# Substitutions in a minibinder against a pyrin domain-containing protein

The target is a pyrin domain-containing protein from Euacanthomorphacea, or possibly one domain of it.

Target sequence: MSNSTREELLLRALKDLGDNELKEFKWYLQKSDVLERFPIIPKSRLDKADRPDTVDQMLQTYCENVLEVTKKVLRKLDRNDLVQILIDPNAEPEAGKSWND

Starting binder sequence: SNELFFQGNVGGVTMLIQFDKKTNTLFIGKKRGKSYELELSEEEVELMEKAMREHGKLLKKALKKLAKRLKKAKDPQKVVEEAVEEVLEKVKQ

Co-folded model of the target and the binder:
Amino acid sequence: MSNSTREELLLRALKDLGDNELKEFKWYLQKSDVLERFPIIPKSRLDKADRPDTVDQMLQTYCENVLEVTKKVLRKLDRNDLVQILIDPNAEPEAGKSWND
Amino acid sequence: SNELFFQGNVGGVTMLIQFDKKTNTLFIGKKRGKSYELELSEEEVELMEKAMREHGKLLKKALKKLAKRLKKAKDPQKVVEEAVEEVLEKVKQ
């Protein structure tokens, strides 16, 4: 997967976050227990970052691992709908089906 | 593909299962809400893939039961692990 594709998917996900969710997203990027082996972006680089700036900082820091980091944080935000987009932005529900009770 | 998923509405809440075959990792929970991670053994991976492709009715029942049990769970991770074990056991039959 190219860096251009990773950039587009990350920006798409961040654009779907509300302003409070973006604040929490950036907050979770500072949490070593969430990021585990991945480096922590200095707070000064994120404090005033809008969505494109945040994408740039994350690509610079995480490189080919940027989507893995993004999924970790989105799960902490309870946004598994956005995790789904990062896994396969074009897939319909696979193997099973949507159902209503 | 390397990713499988199953979803459905239980009492106004969308539940989902996401299975990442690259890492043999299963995520189960709410689409908008908390989810729980399980790593699967090689045997469990084969059974879970079969369940997700062929046993939708079983998965629907399991998700309904799981949603109910999670509301009162003291140890939600264990409840999820038990639910998955029950599904995989039934797939073997």

All structures and outcomes here come from a model's predictions, and none is measured.

## Phenylalanine 5 to tyrosine

What does a hydroxyl on this ring in the binder's first strand do?

Prediction: Computed binding goes up. Phe5 rests against target Gln84. Tyr5 keeps that contact, reaches target Asp88 and Gly96, and hydrogen-bonds to the Gly96 backbone. The hydroxyl probably gives the ring a polar anchor. This mutant becomes the incumbent, the best design so far and the basis for further substitutions.

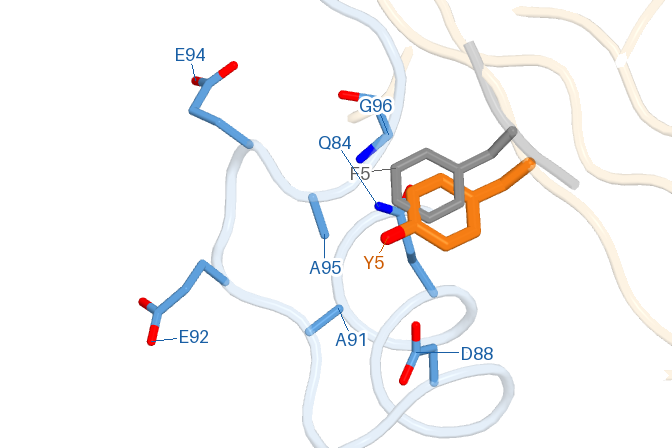
Phenylalanine 5 to tyrosine, with the old side chain gray, the new one orange, and target residues including Gln84, Asp88 and Gly96 blue. These views use one predicted model apiece and draw its polar contacts as dashes; the text follows the consensus of the predictions, so the two can differ.

## Phenylalanine 27 to tryptophan

How does a larger ring fare in the binder's third strand?

Prediction: Predicted affinity is about the same. Either ring lies against target Arg75, and the larger one finds no additional partner. The incumbent keeps Phe27.

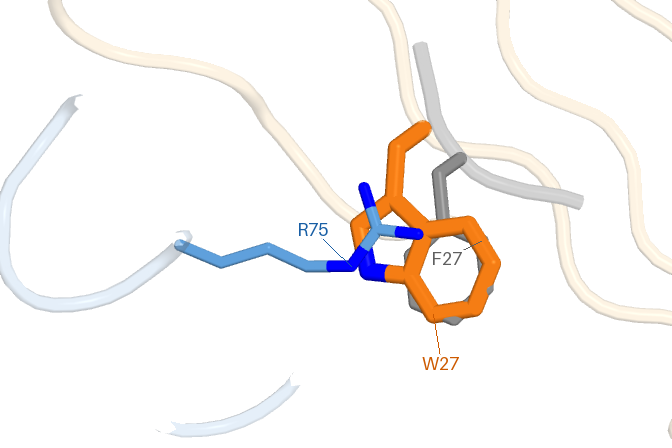
Phenylalanine 27 to tryptophan, beside target Arg75.

## Leucine 16 to isoleucine and phenylalanine 27 to leucine

What if binder position 16 branches nearer the backbone and position 27 becomes aliphatic?

Prediction: The pair is expected to hurt greatly. Ile16 still meets target Asn80 and Leu27 still meets target Arg75, but binder Gln18 loses its hydrogen bond to that arginine. A ring may support arginine's flat guanidinium group better than leucine does, although either substitution could be responsible.

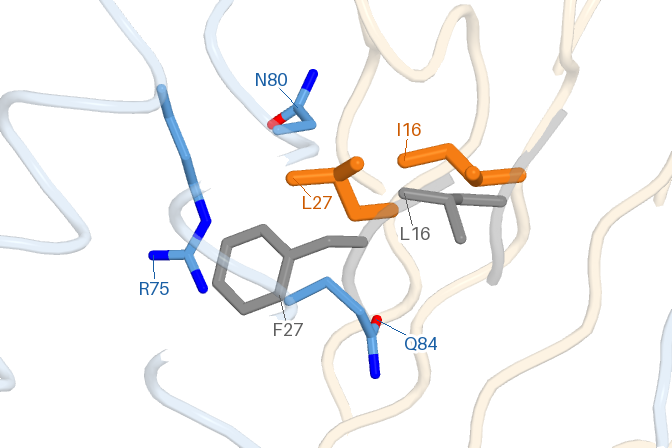
Leucine 16 to isoleucine and phenylalanine 27 to leucine, with target Arg75, Asn80 and Gln84.

## Glycine 33 to histidine

What happens when this binder loop residue acquires a side chain?

Prediction: Computed binding drops sharply. The Gly33 backbone hydrogen-bonds to target Asn80 and to the backbone of target Asp78, while His33 keeps only the Asn80 bond. Glycine can adopt backbone angles that strain other residues, and the loop may need that freedom to make both bonds.

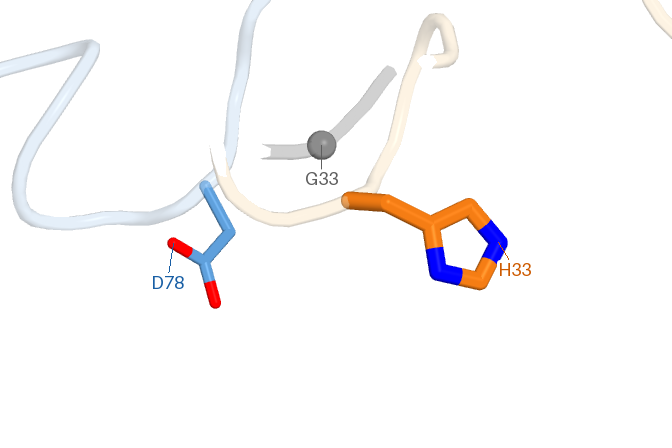
Glycine 33 to histidine, near target Asp78.

## Leucine 16 to valine and asparagine 24 to lysine

How does the binder respond to a shorter side chain in strand two and a positive charge in strand three?

Prediction: By the model, this mutant is more likely to bind. Leu16 sits against target Asn80, whereas Val16 only grazes target Asn80 and Gln84. Position 24 has no consistent target contact before or after. The contacts do not explain the gain, and neither substitution can take sole credit. Both pass into the incumbent.

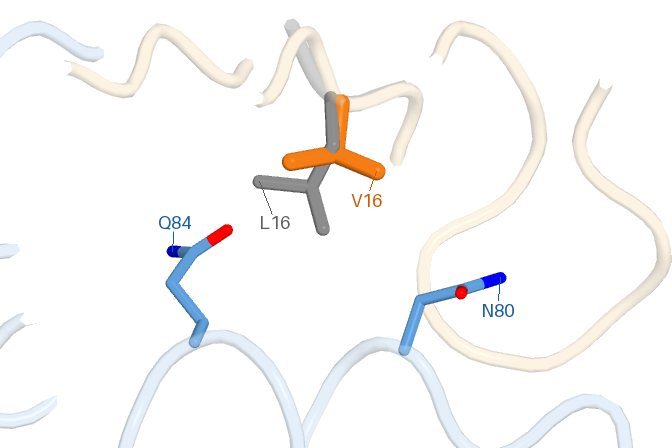
Leucine 16 to valine, with target Asn80 and Gln84.

## Glycine 8 to leucine

What comes of adding a hydrophobic side chain to the binder's first strand?

Prediction: Modelled binding holds roughly steady. Gly8 brushes target Trp99, and Leu8 has no lasting partner. Binder Asn9, Val10 and Lys60 lose interactions with Trp99, while binder Leu4, Tyr5 and Gln7 gain interactions with target Trp99, Ser98 and Pro93, respectively. These changes may cancel out. The incumbent stays.

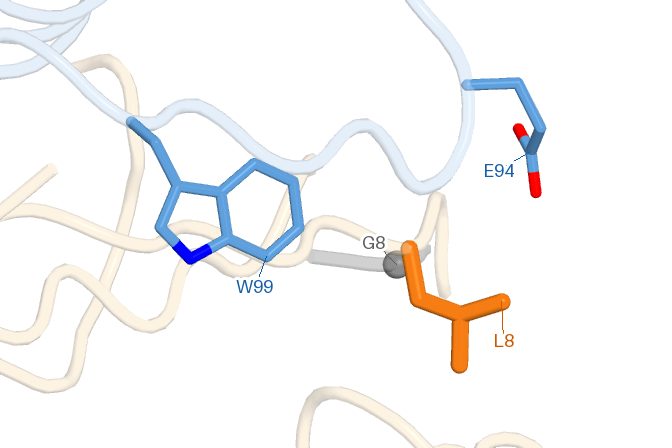
Glycine 8 to leucine, with target Glu94 and Trp99.

## Arginine 53 to tyrosine

Does exchanging a charge for a ring in the binder's first helix matter?

Prediction: Little change in affinity is expected. Tyr53 settles against target Lys97, which Arg53 only skims, but the closer contact brings no evident advantage. Arg53 remains.

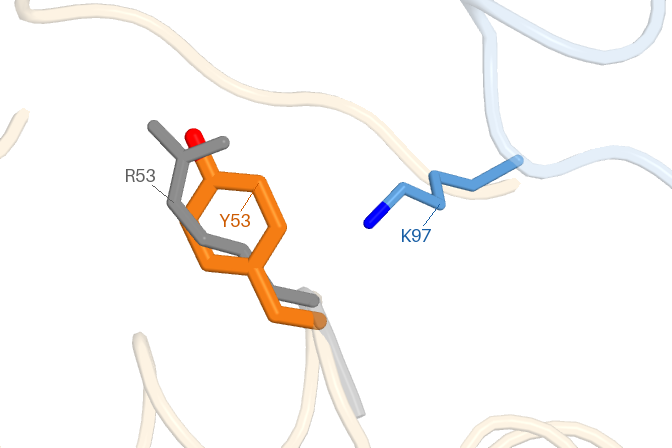
Arginine 53 to tyrosine, beside target Lys97.

## Valine 16 to alanine and glutamine 18 to tyrosine

What if one side chain in the binder's second strand shrinks while another grows?

Prediction: Predicted affinity decreases steeply. Gln18 hydrogen-bonds to target Arg75 and the target Asn80 backbone, and nestles against target Val83 and Ile87. Val16 makes only light contact. The model cannot place the mutant reliably, so its contacts are unknown. Tyrosine may be too bulky for the glutamine's site, but the alanine could also contribute.

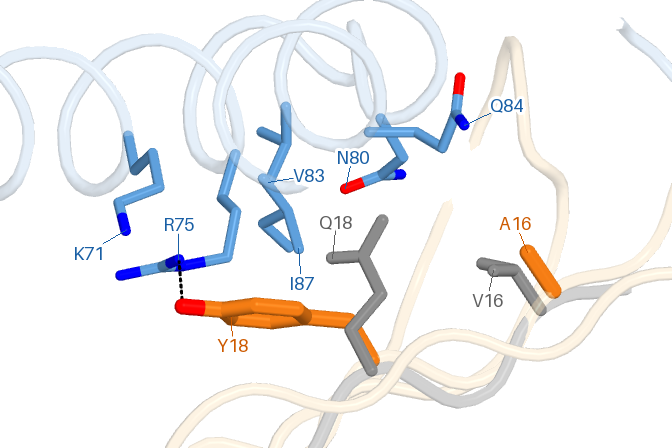
Valine 16 to alanine and glutamine 18 to tyrosine, with target residues including Arg75, Asn80, Val83 and Ile87.

## Phenylalanine 6 to glutamine and arginine 32 to histidine

How do a polar strand residue and a shorter loop residue affect the binder?

Prediction: The mutant is far less likely to bind, by the model. Gln6 gives up the contacts of Phe6 with target Lys97 and Trp99. His32 still touches target Asp81, but lacks the arginine's salt bridge to it and its contact with the like-charged target Arg79. Binder Val10 also leaves Trp99, and binder Ser35 loses its hydrogen bond to target Asn80. Lost ring packing and lost charge pairing are both plausible causes.

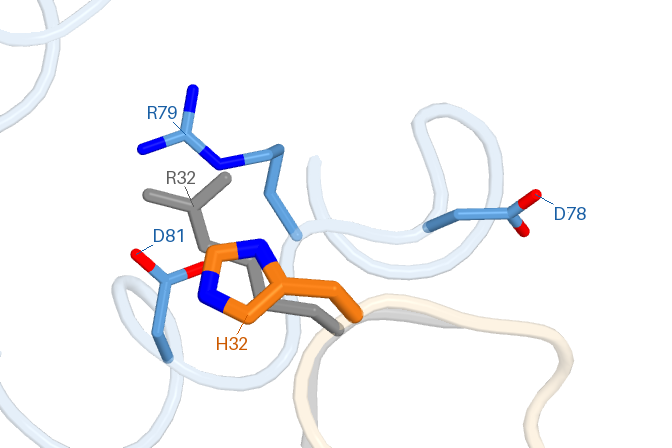
Arginine 32 to histidine, with target Asp78, Arg79 and Asp81.

## Glutamine 18 to arginine and serine 35 to glutamine

What do longer polar side chains do at these two binder positions?

Prediction: Computed binding goes down by a wide margin. In the incumbent, both residues hydrogen-bond to target Asn80, Gln18 through the target's backbone. The mutant has no dependable modelled placement. Arg18 might repel target Arg75, and Gln35 might be too long for the serine's bond, but their effects cannot be separated.

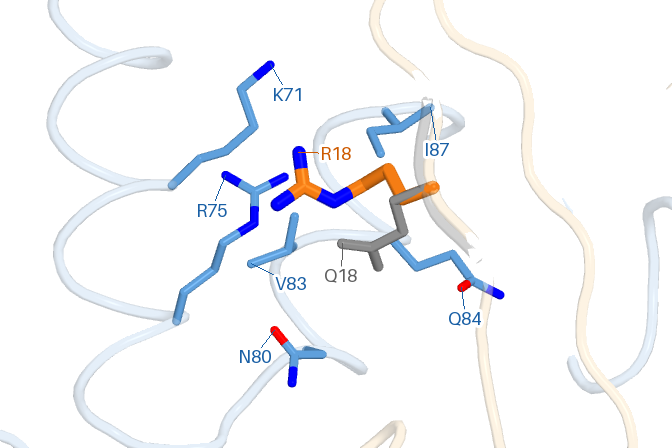
Glutamine 18 to arginine, laid onto the incumbent's pose, with target residues including Lys71, Arg75 and Asn80.

## Valine 16 to histidine

How does a polar ring do at binder position 16?

Prediction: The substitution is expected to hurt. His16 presses on target Asn80, which Val16 hardly reaches, and binder Ser35 loses its bond to that residue, perhaps through crowding. Backbone bonding also changes: binder Asn9 releases target Trp99, while binder Tyr5 pairs with target Ala95 and Lys97.

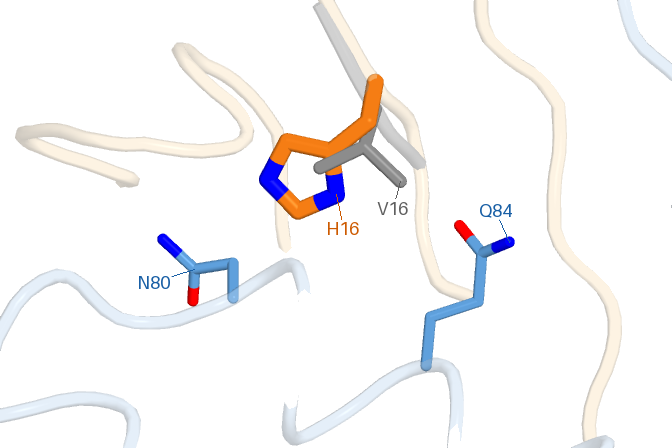
Valine 16 to histidine, with target Asn80 and Gln84.

## Leucine 63 to tryptophan and lysine 64 to aspartate

What follows from added bulk and a reversed charge in the binder's second helix?

Prediction: There is a large decrease in predicted affinity. Leu63 contacts target Trp99, and Lys64 forms a salt bridge with target Asp101. Neither replacement holds a steady contact. The binder shifts, its Asn9 and Val10 lose interactions with Trp99, and its Gln18 loses the bond to target Asn80. Charge repulsion, excess bulk or both may dislodge the target's tail.

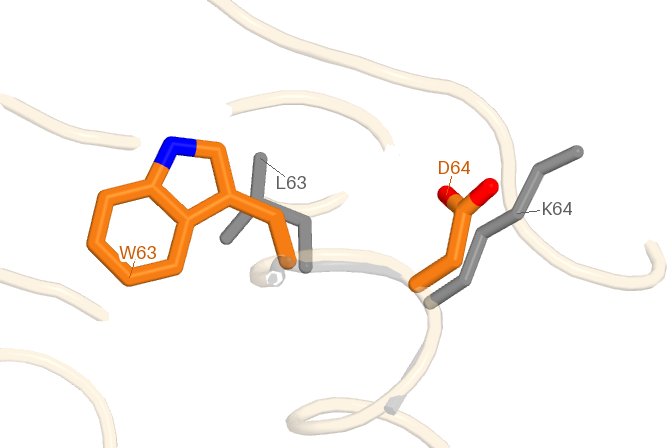
Leucine 63 to tryptophan and lysine 64 to aspartate, with the old binder laid onto the new pose and no target residue near enough to draw.

## Glutamine 7 to arginine

What does a long, charged side chain do in the binder's first strand?

Prediction: Modelled binding falls heavily. Gln7 hydrogen-bonds to target Gln84, touches target Ser98, and pairs backbone to backbone with target Lys97 and Trp99. Arg7 contacts target Glu94 and retains only a backbone bond to Trp99. Bonding around target Asn80 changes too. Glutamine's shorter, neutral side chain seems to suit the pairing of the two strands.

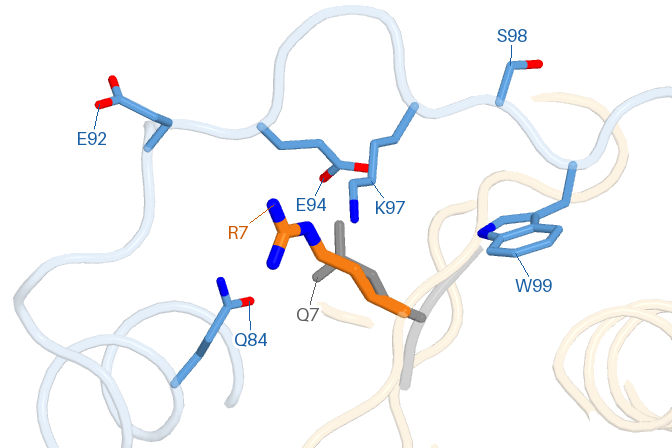
Glutamine 7 to arginine, with target residues including Gln84, Glu94, Lys97 and Trp99.

## Phenylalanine 27 to methionine

How does a flexible chain compare with the ring at binder position 27?

Prediction: Predicted affinity decreases. Met27 still lies against target Arg75, while binder Tyr5 gains backbone bonds and binder Asn9 loses its bond to target Trp99. The contacts alone give no clear cause, but methionine cannot offer arginine a cation–π interaction.

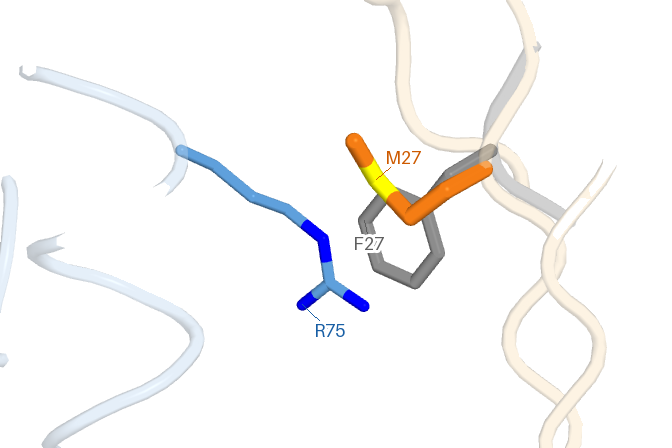
Phenylalanine 27 to methionine, beside target Arg75.

## Phenylalanine 6 to leucine and lysine 34 to leucine

What happens with leucine at both binder positions?

Prediction: Binding becomes less likely, by the model. Leu6 loses the ring's contacts with target Lys97 and Trp99, and binder Val10 also parts from Trp99. Position 34 only grazes target Asp78 and Asn80 either way. This points toward position 6 without isolating it.

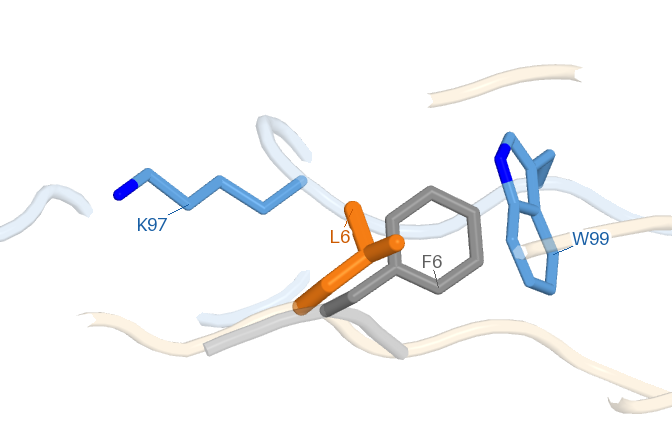
Phenylalanine 6 to leucine, with target Lys97 and Trp99.

## Phenylalanine 27 to tryptophan, alongside Val16 and Lys24

How does this substitution fare in the present incumbent?

Prediction: Predicted affinity increases. Trp27 rests on target Arg75, as Phe27 does. Elsewhere, binder Lys60 gains a salt bridge with target Asp101, and binder Asn9 loses its backbone bond to target Trp99. The same substitution is neutral alongside Leu16 and Asn24, so its value appears to depend on context. Perhaps the smaller Val16 leaves room for the larger ring. This mutant becomes the incumbent.

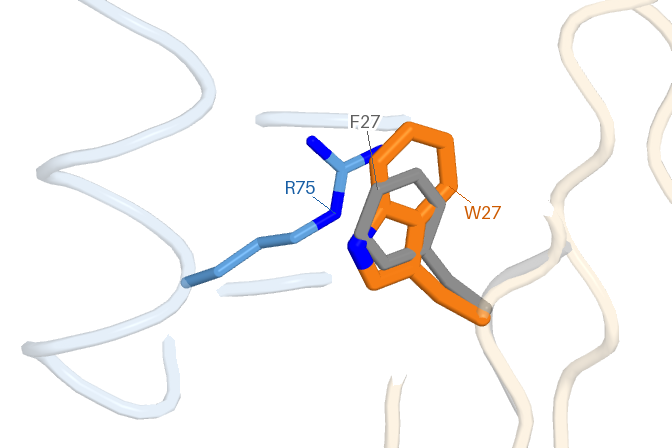
Phenylalanine 27 to tryptophan, with target Arg75.

## Tyrosine 5 to leucine and tryptophan 27 to phenylalanine

What is the effect of smaller side chains at both binder positions?

Prediction: Computed binding goes down. Leu5 touches target Gln84 and Ile87, but lacks the tyrosine's hydrogen bond to target Asp88 and its backbone pairing with target Ala95 and Lys97. Phe27 stays on target Arg75, while the salt bridge from binder Lys60 to target Asp101 disappears. Both substitutions may contribute, and neither is kept.

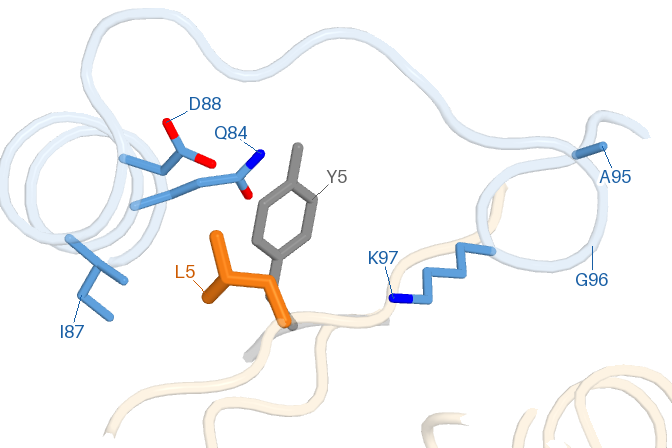
Tyrosine 5 to leucine, with target residues including Gln84, Ile87, Asp88 and Ala95.

## The resulting design

The best design carries phenylalanine 5 to tyrosine, leucine 16 to valine, asparagine 24 to lysine and phenylalanine 27 to tryptophan. Its predicted binding is far better than that of the starting design, and the model is confident in its interface.

Final binder sequence: SNELYFQGNVGGVTMVIQFDKKTKTLWIGKKRGKSYELELSEEEVELMEKAMREHGKLLKKALKKLAKRLKKAKDPQKVVEEAVEEVLEKVKQ

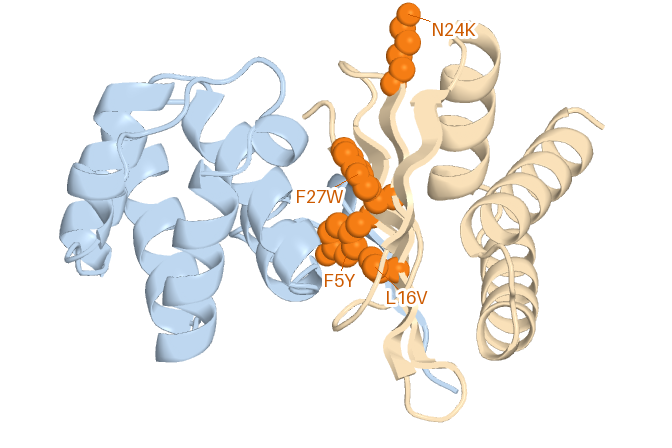
The whole final complex, with the target pale blue, the binder pale orange, and side chains that differ from the start as orange spheres.

## What this target wants from a binder

Along the target's tail, the predictions favor a binder strand that pairs with the backbone of Ala95, Lys97 and Trp99. On that strand they favor a hydroxyl-bearing ring at position 5, glutamine at 7, and probably an aromatic residue at 6. Hydrophobic binder residues Val10 and Leu63 help cover target Trp99, while binder Lys60 and Lys64 supply positive charge for target Asp101.

Around target Arg75 to Asp81, they favor an aromatic residue at binder position 27, preferably tryptophan once Val16 and Lys24 are present, and glycine at 33. Binder Gln18 and Ser35 provide hydrogen bonds to target Asn80, and binder Arg32 pairs with target Asp81, although the case for keeping these three rests on double mutants.

The predictions argue against arginine at binder position 7, histidine at 16 or 33, and methionine at 27. Less certainly, because the substitutions come in pairs, they also disfavor removing the ring at 5 or 6, enlarging residue 18, and combining bulk at 63 with negative charge at 64.